Designing a nanobody against the PRC barrel domain of RimM

How can a protein grip a surface where greasy side chains lie among charged ones and the backbone has hydrogen bonds to offer? It must cover the hydrophobic groups without leaving polar ones stranded. That was the problem posed by the PRC barrel domain of the ribosome maturation factor RimM from Listeria monocytogenes serotype 4b. All structures and effects on binding described here were computed, and none was tested by experiment.

The target sequence was: ENEFYFHEIIGCIVVTTDGEELGEITEILTPGANDVWVVKGSDKKEKLIPYIADVVKEININDKKITIEVMEGL

The starting nanobody was: QVQLQESGGGLVQPGGSLRLSCSASGSIVRFSTLGWYRQALGKQRELVANIDSGGSINYIDSVKGRFTISRDNAKNMVYLQMNSLKPEDTAVYFCNAWRRIPGSPYIFDLYWGQGTQVTVSS

A model of the two together, with the target as the first chain:
């Protein structure tokens, strides 16, 4: 169950643990078992970030900053 | 860059049927998820149905038994057959695709179509 309201998450800036800024969360989708965040970067491309513990490492609502870890496959 | 184009929307009476189509400019077999979302006036965009690369299909409860999602990999098409339409199905319907970013098992590129209006009016 999500403990944050959508309005608290929308507008946050997503950065990776590597220091890359991915963009701003503009929309939350609820396609199934977990929320998925739509992140729009400066290049206007949109990416999906799943709200799961393996990915989302820190949520700082006051700073409007969310830190994620991008794990390599294989 | 893949582009998605919806068609098949329109005005229909309650109980009627429509078939939405989504044409992709590239191969759809590369997408991990294909689907349809809808947005009614003043509301957030909501899932309607999706189909993953393994063929698993999900529908929201309000459309189960009435809507059918399908894909044609050879033609790069995704379809939504909508039967027994109700006024509450009125919305802009969007084709949606997710492509996994190479090297990242959790992050996807997101693609939307421009949307097609479906209006169910008594």
């Amino acid at each position: 169950e999500n403990e944050f309201y959508f309005h608290e998450i929308i507008g946050c800036i997503v950065v990776t643990t590597d220091g890359e800024e991915l963009g701003e969360i503009t929309e939350i989708l609820t396609p199934g078992a977990n929320d998925v965040w739509v992140v729009k970067g400066s290049d206007k491309k949109e990416k999906l970030i799943p709200y799961i513990a393996d990915v989302v490492k820190e949520i700082n609502i006051n700073d409007k900053k969310i830190t994620i870890e991008v794990m390599e496959g294989l | 860059q893949v582009q998605l184009q919806e068609s098949g929307g329109g005005l229909v009476q309650p109980g009627g049927s429509l078939r939405l189509s989504c044409s992709a400019s590239g191969s759809i077999v590369r997408f991990s998820t294909l689907g349809w979302y809808r947005q009614a006036l003043g509301k957030q965009r909501e899932l309607v149905a999706n189909i993953d690369s393994g063929g698993s299909i999900n529908y929201i409860d309000s459309v189960k038994g009435r809507f059918t999602i399908s894909r044609d990999n050879a033609k790069n098409m995704v379809y939504l057959q909508m039967n027994s339409l109700k006024p509450e199905d009125t919305a802009v319907y969007f084709c949606n695709a997710w492509r996994r970013i190479p090297g990242s098992p959790y992050i996807f590129d997101l693609y939307w179509g421009q949307g097609t209006q479906v209006t169910v009016s008594s």

Numbering runs sequentially along each chain, without an antibody scheme. The nanobody's CDR3 loop lay along the target strand from Glu46 to Pro50 and reached neighboring loops, while its framework met the target's Glu27, Leu29 and Pro31. Each step altered the baseline, the best design up to then. Every substitution was in the nanobody's CDR3, and the contact partners named for it belong to the target.

We begin with I107F, at an isoleucine that packed against Lys47, Ile49 and Val70. The variant ranked worse and was set aside. It had no reliable modeled pose, but a rigid ring may have been too bulky for that space.

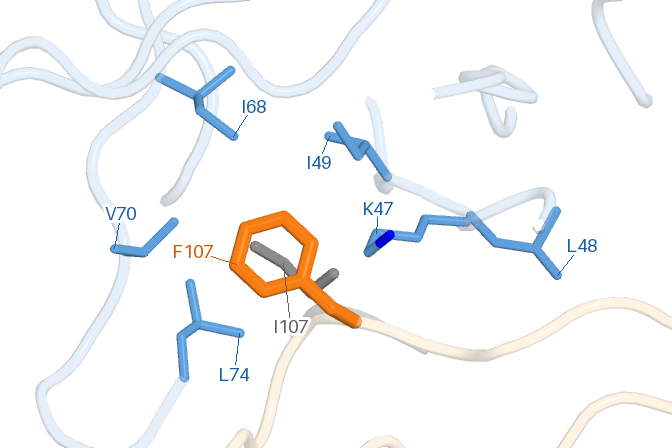
I107F near Lys47, Ile49 and Val70, with the old side chain in gray, the new one in orange and target residues in blue. In every panel, a dashed line is a polar contact in that particular model; a bond that most other predictions lack is treated as absent in the text.

Next, S104G removed a small side chain that only grazed Val70 and Met71. This underperformed in silico, and its placement was uncertain. Such light contacts explain little, though glycine may have loosened the loop.

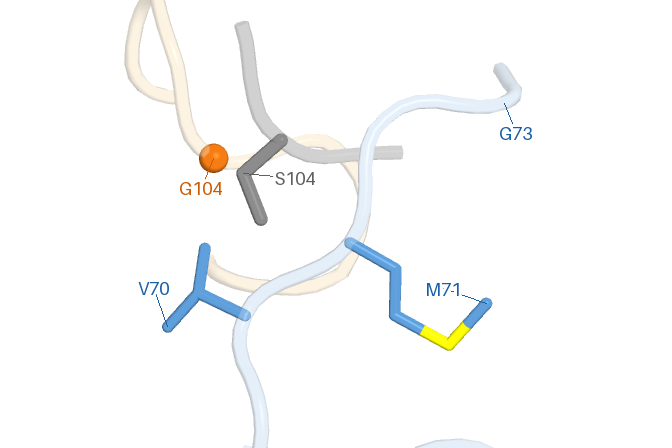
S104G beside the target's Val70, Met71 and Gly73.

G103D put an acid in place of a glycine whose backbone hydrogen-bonded to that of Gly73. The ranking was about the same, and the baseline stayed. Asp103 lacked that bond and merely brushed Val70, suggesting that the bond had contributed little.

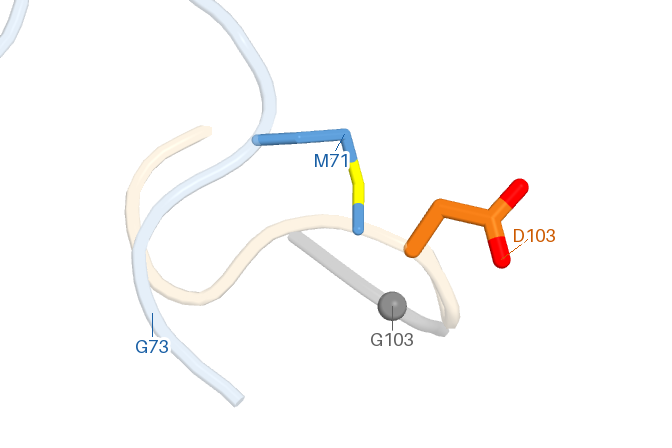
G103D with the target's Met71 and Gly73.

W98I exchanged a tryptophan resting on Leu48 for a smaller, branched side chain. It ranked better and became the baseline. Ile98 still packed on Leu48, and the nanobody's Leu110 gained contact with Lys47. Removing the large ring perhaps let the loop settle closer to the strand.

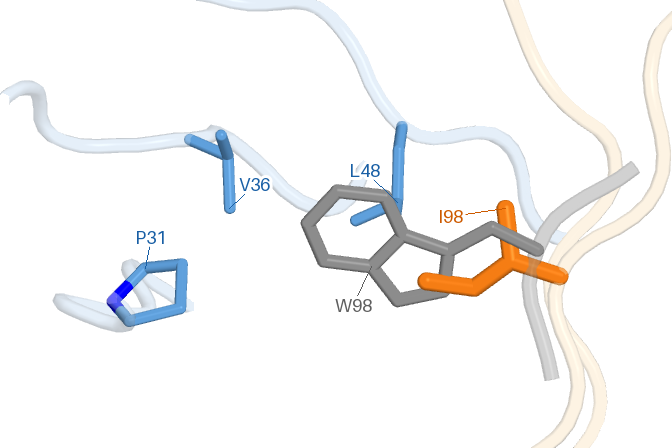
W98I near the target's Pro31, Val36 and Leu48.

D109N neutralized the aspartate that formed a salt bridge with Lys47. The design ranked worse and was dropped. No dependable pose emerged, but since asparagine is nearly the same size, the lost charge was the likely cause.

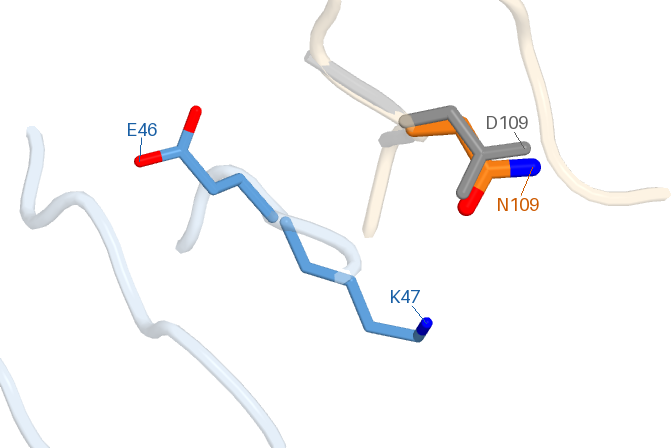
D109N beside the target's Glu46 and Lys47.

F108Y added a hydroxyl to a residue that paired with Leu48 through a backbone hydrogen bond. It underperformed the baseline and could not be placed with confidence. Tyrosine can make the same backbone bond, so the contacts left this result unexplained.

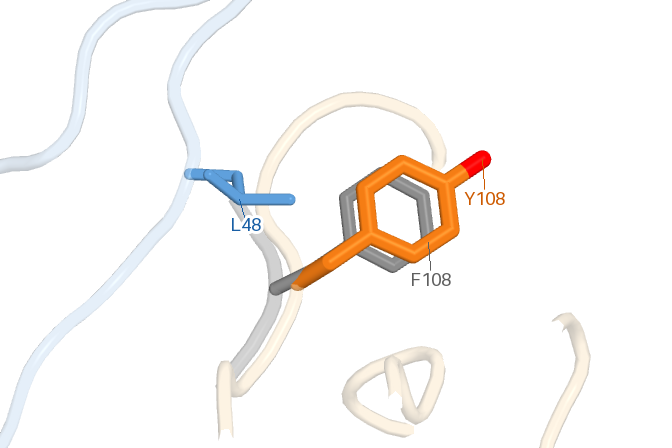
F108Y next to the target's Leu48.

L110Y enlarged a leucine that packed among Val38, Glu46, Lys47 and Leu48, with a backbone bond to Glu46. This ranked far worse. The pose was unresolved, but a long aromatic side chain plausibly crowded the site and disturbed the backbone pairing.

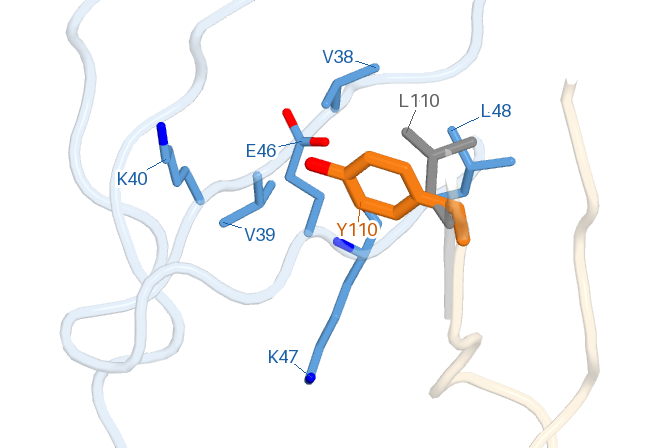
L110Y laid onto the earlier design's pose, near Val38, Glu46, Lys47 and Leu48.

I107L kept the size of the side chain against Lys47, Ile49 and Val70 while moving its branch point. It too ranked far worse, with no trustworthy pose. Taken with the phenylalanine result, this suggested that shape mattered here: isoleucine branches close to the backbone and favors an extended strand.

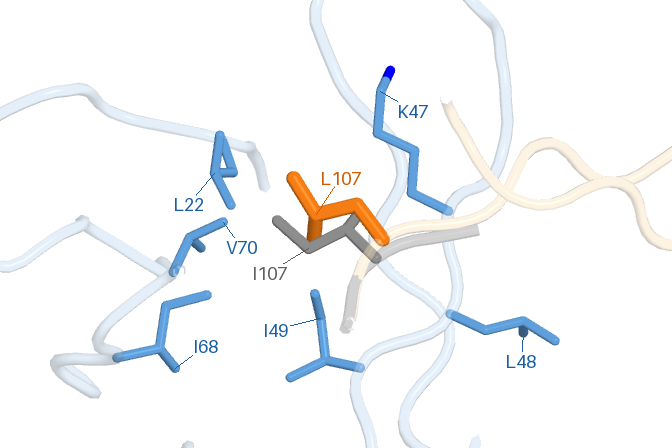
I107L among the target's Lys47, Ile49, Ile68 and Val70.

Then came G103N+I107F+F108L. In the baseline, Gly103 skimmed Glu72, Gly73 and Leu74, Ile107 sat against Lys47, Ile49 and Val70, and Phe108 paired with the backbone of Leu48. The combination heavily underperformed in silico and gave no clear pose. I107F was a suspect from its earlier showing, but the effects could not be separated.

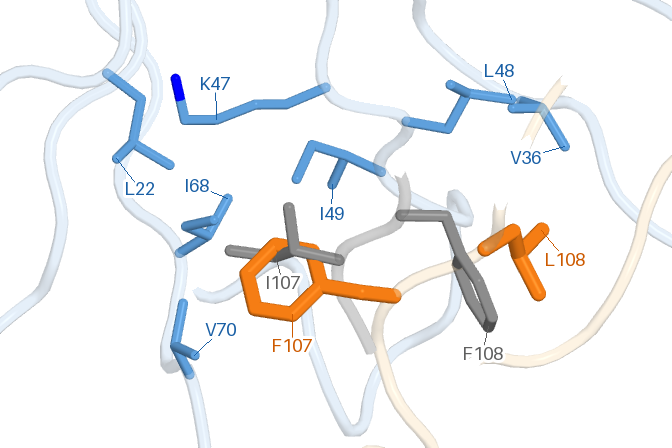
I107F+F108L near the target's Lys47, Leu48, Ile49 and Val70.

G103D returned, now alongside Ile98, where the glycine lay lightly against Glu72, Gly73 and Leu74. This time it ranked worse, and the pose was uncertain. Repulsion from Glu72 was conceivable, though the earlier neutral result implied that any cost depended on how the loop sat.

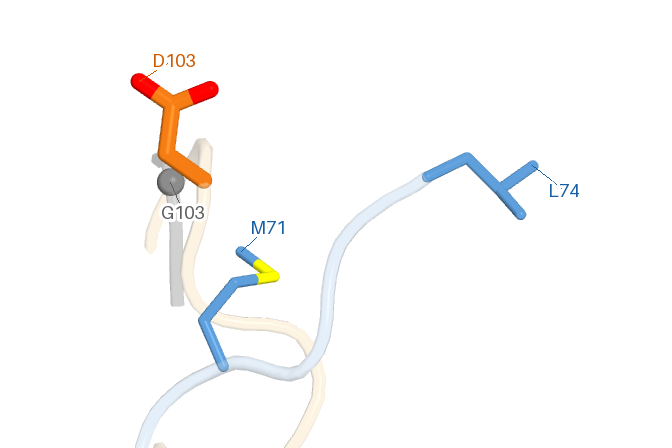
G103D with the target's Met71 and Leu74.

S104G was also repeated on this baseline, in which the serine just reached Val70. It ranked far worse, again without a credible pose. Losses in both backgrounds suggested that serine helped hold the loop's shape, beyond its slight contact.

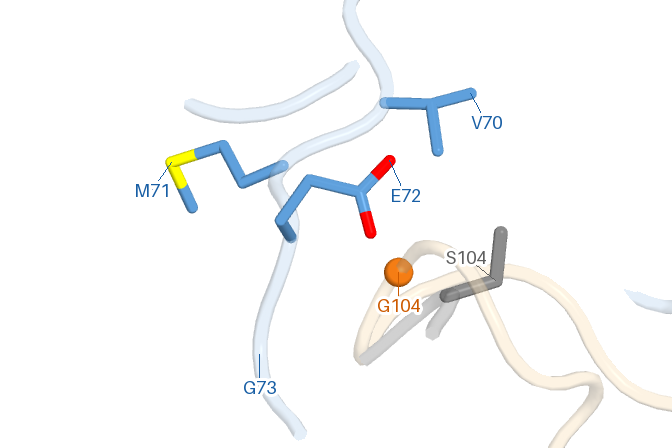
S104G near the target's Val70, Met71, Glu72 and Gly73.

Y106A removed a ring that lay across Pro50, Ile52, Val55 and Met71. The variant underperformed and was discarded. Its placement was unreliable, but a methyl group probably left much of that hydrophobic patch uncovered.

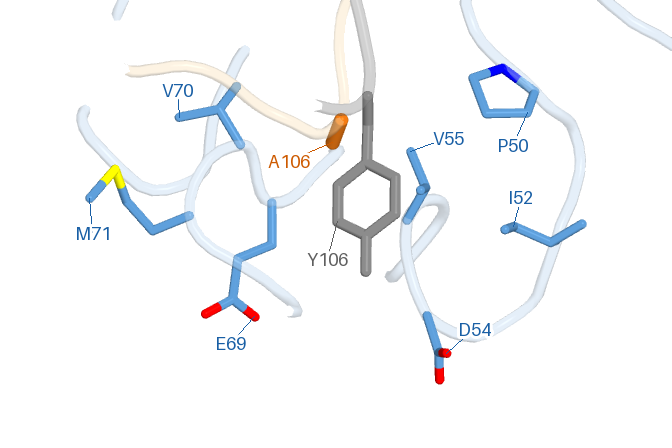
Y106A over the target's Pro50, Ile52, Val55 and Met71.

P105R replaced a proline packed on Met71 with a long, positive side chain. It ranked level with the baseline and was not adopted. The backbone of Arg105 hydrogen-bonded to Glu72, while the nanobody lost packing between its Arg45 and Glu27 and between its Tyr106 and Met71. Gain and losses may have canceled.

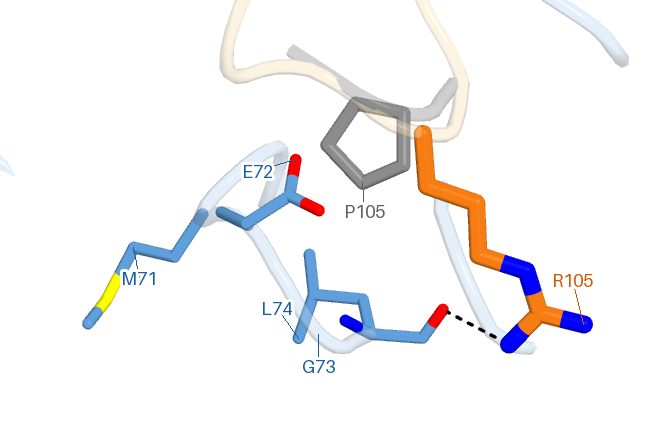
P105R beside the target's Met71 and Glu72.

L110G stripped away the side chain nestled among Val38, Glu46, Lys47 and Leu48. The design ranked far worse, and no pose could be trusted. Glycine presumably left a gap and made the paired backbone too flexible, so both too little and too much bulk appeared costly here.

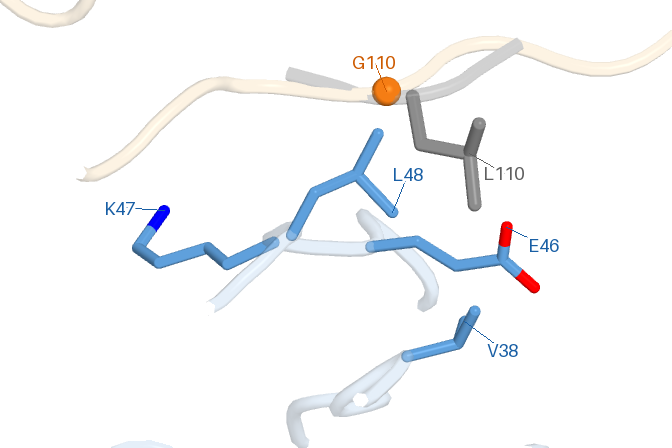
L110G with the target's Val38, Glu46, Lys47 and Leu48.

Y106F+F108R+L110V changed the ring over Pro50, Ile52, Val55 and Met71, the residue paired with Leu48, and the leucine spanning Val38 and Glu46 through Leu48. Together they outperformed the baseline in silico, and all were carried forward. Phe106 kept Pro50, Ile52 and Val55, trading Met71 for Asp54. Arg108 retained the backbone bond to Leu48. Val110 gave up Val38 but kept the other contacts, including the backbone bond to Glu46. Valine's preference for strands may have helped, as might a positive charge against this acidic target, but no substitution could be credited individually.

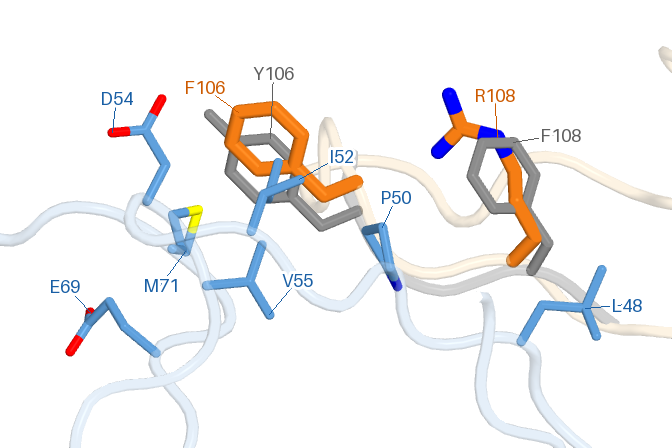
Y106F+F108R near the target's Leu48, Pro50, Ile52, Asp54 and Val55.

G103L+S104K+R108P altered residues that lightly touched Met71 and Val70, respectively, and the arginine bonded to the backbone of Leu48. This ranked far worse, leaving the baseline unchanged and yielding no convincing pose. Proline lacks the amide hydrogen used in strand pairing, which made it a plausible culprit, although the larger residues at 103 and 104 could also have interfered.

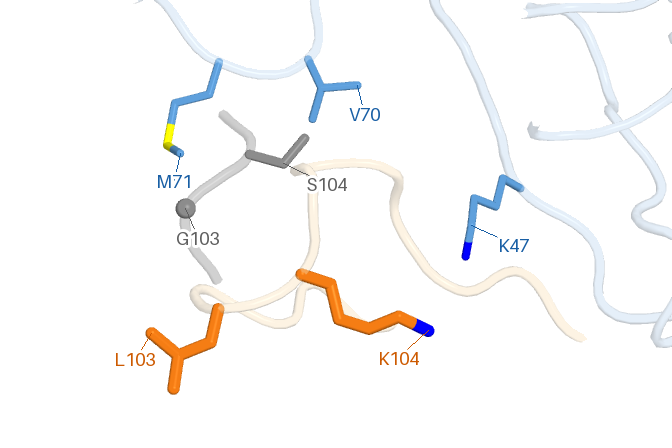
G103L+S104K laid onto the earlier design's pose, near Lys47, Val70 and Met71.

I98E introduced an acid where isoleucine packed on Leu48. It ranked far better and was kept. Glu98 still packed on Leu48, presumably through its methylene groups, and the nanobody's Pro105 gained contact with Glu72. No new salt bridge to the target appeared, and the contacts did not explain so large an improvement.

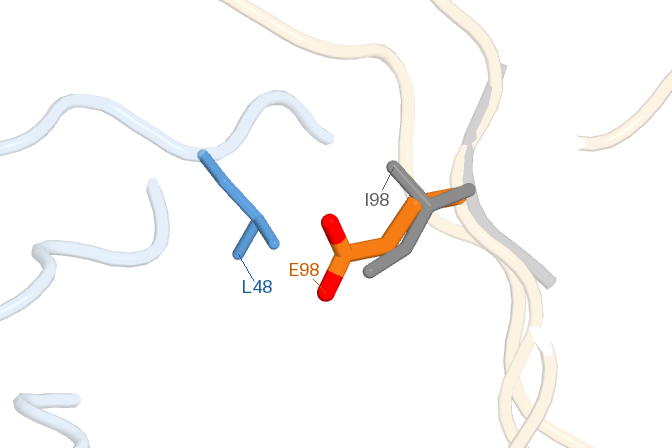
I98E against the target's Leu48.

That design was the best overall. It carried W98E+Y106F+F108R+L110V relative to the start, ranked far better than the starting nanobody, and had a confidently predicted interface.

Its sequence was: QVQLQESGGGLVQPGGSLRLSCSASGSIVRFSTLGWYRQALGKQRELVANIDSGGSINYIDSVKGRFTISRDNAKNMVYLQMNSLKPEDTAVYFCNAERRIPGSPFIRDVYWGQGTQVTVSS

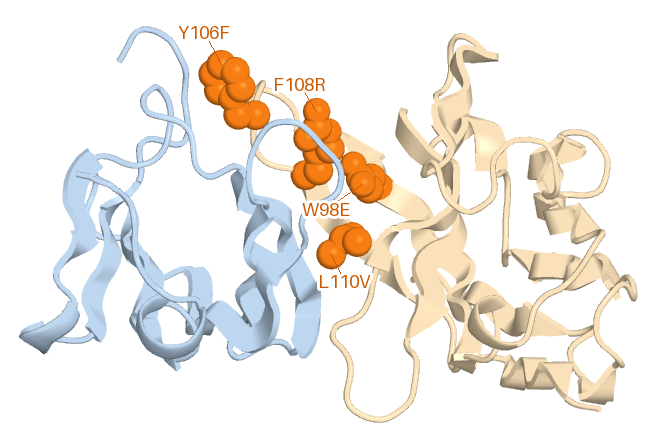
The final complex, with the target in pale blue, the nanobody in pale orange and side chains that differ from the start as orange spheres.

What, then, did this target want? The predictions favored a CDR3 that ran along its strand, with the backbones of nanobody positions 108 and 110 bonded to Leu48 and Glu46. Around that pairing they favored isoleucine at 107 against Lys47, Ile49 and Val70, aspartate at 109 opposite Lys47, and a medium aliphatic side chain at 110. They also favored an aromatic ring at 106 over Pro50, Ile52 and Val55, serine at 104, which ended up hydrogen-bonded to the backbone of Val70, and glutamate over isoleucine or tryptophan at 98. Arginine was accommodated at 108, and position 105 tolerated proline or arginine.

Other nanobody contacts were present in the final model but never varied: Tyr37 and Trp112 on Leu29, Leu47 on Pro31, Ile101 on Lys47, and the salt bridge from Arg45 to Glu27.

The predictions disfavored leucine or phenylalanine at 107, glycine at 104 or 110, tyrosine at 108 or 110, alanine at 106, and asparagine at 109. Nothing tried improved on glycine at 103, and proline in the paired strand, though tested only in combination, looked best avoided.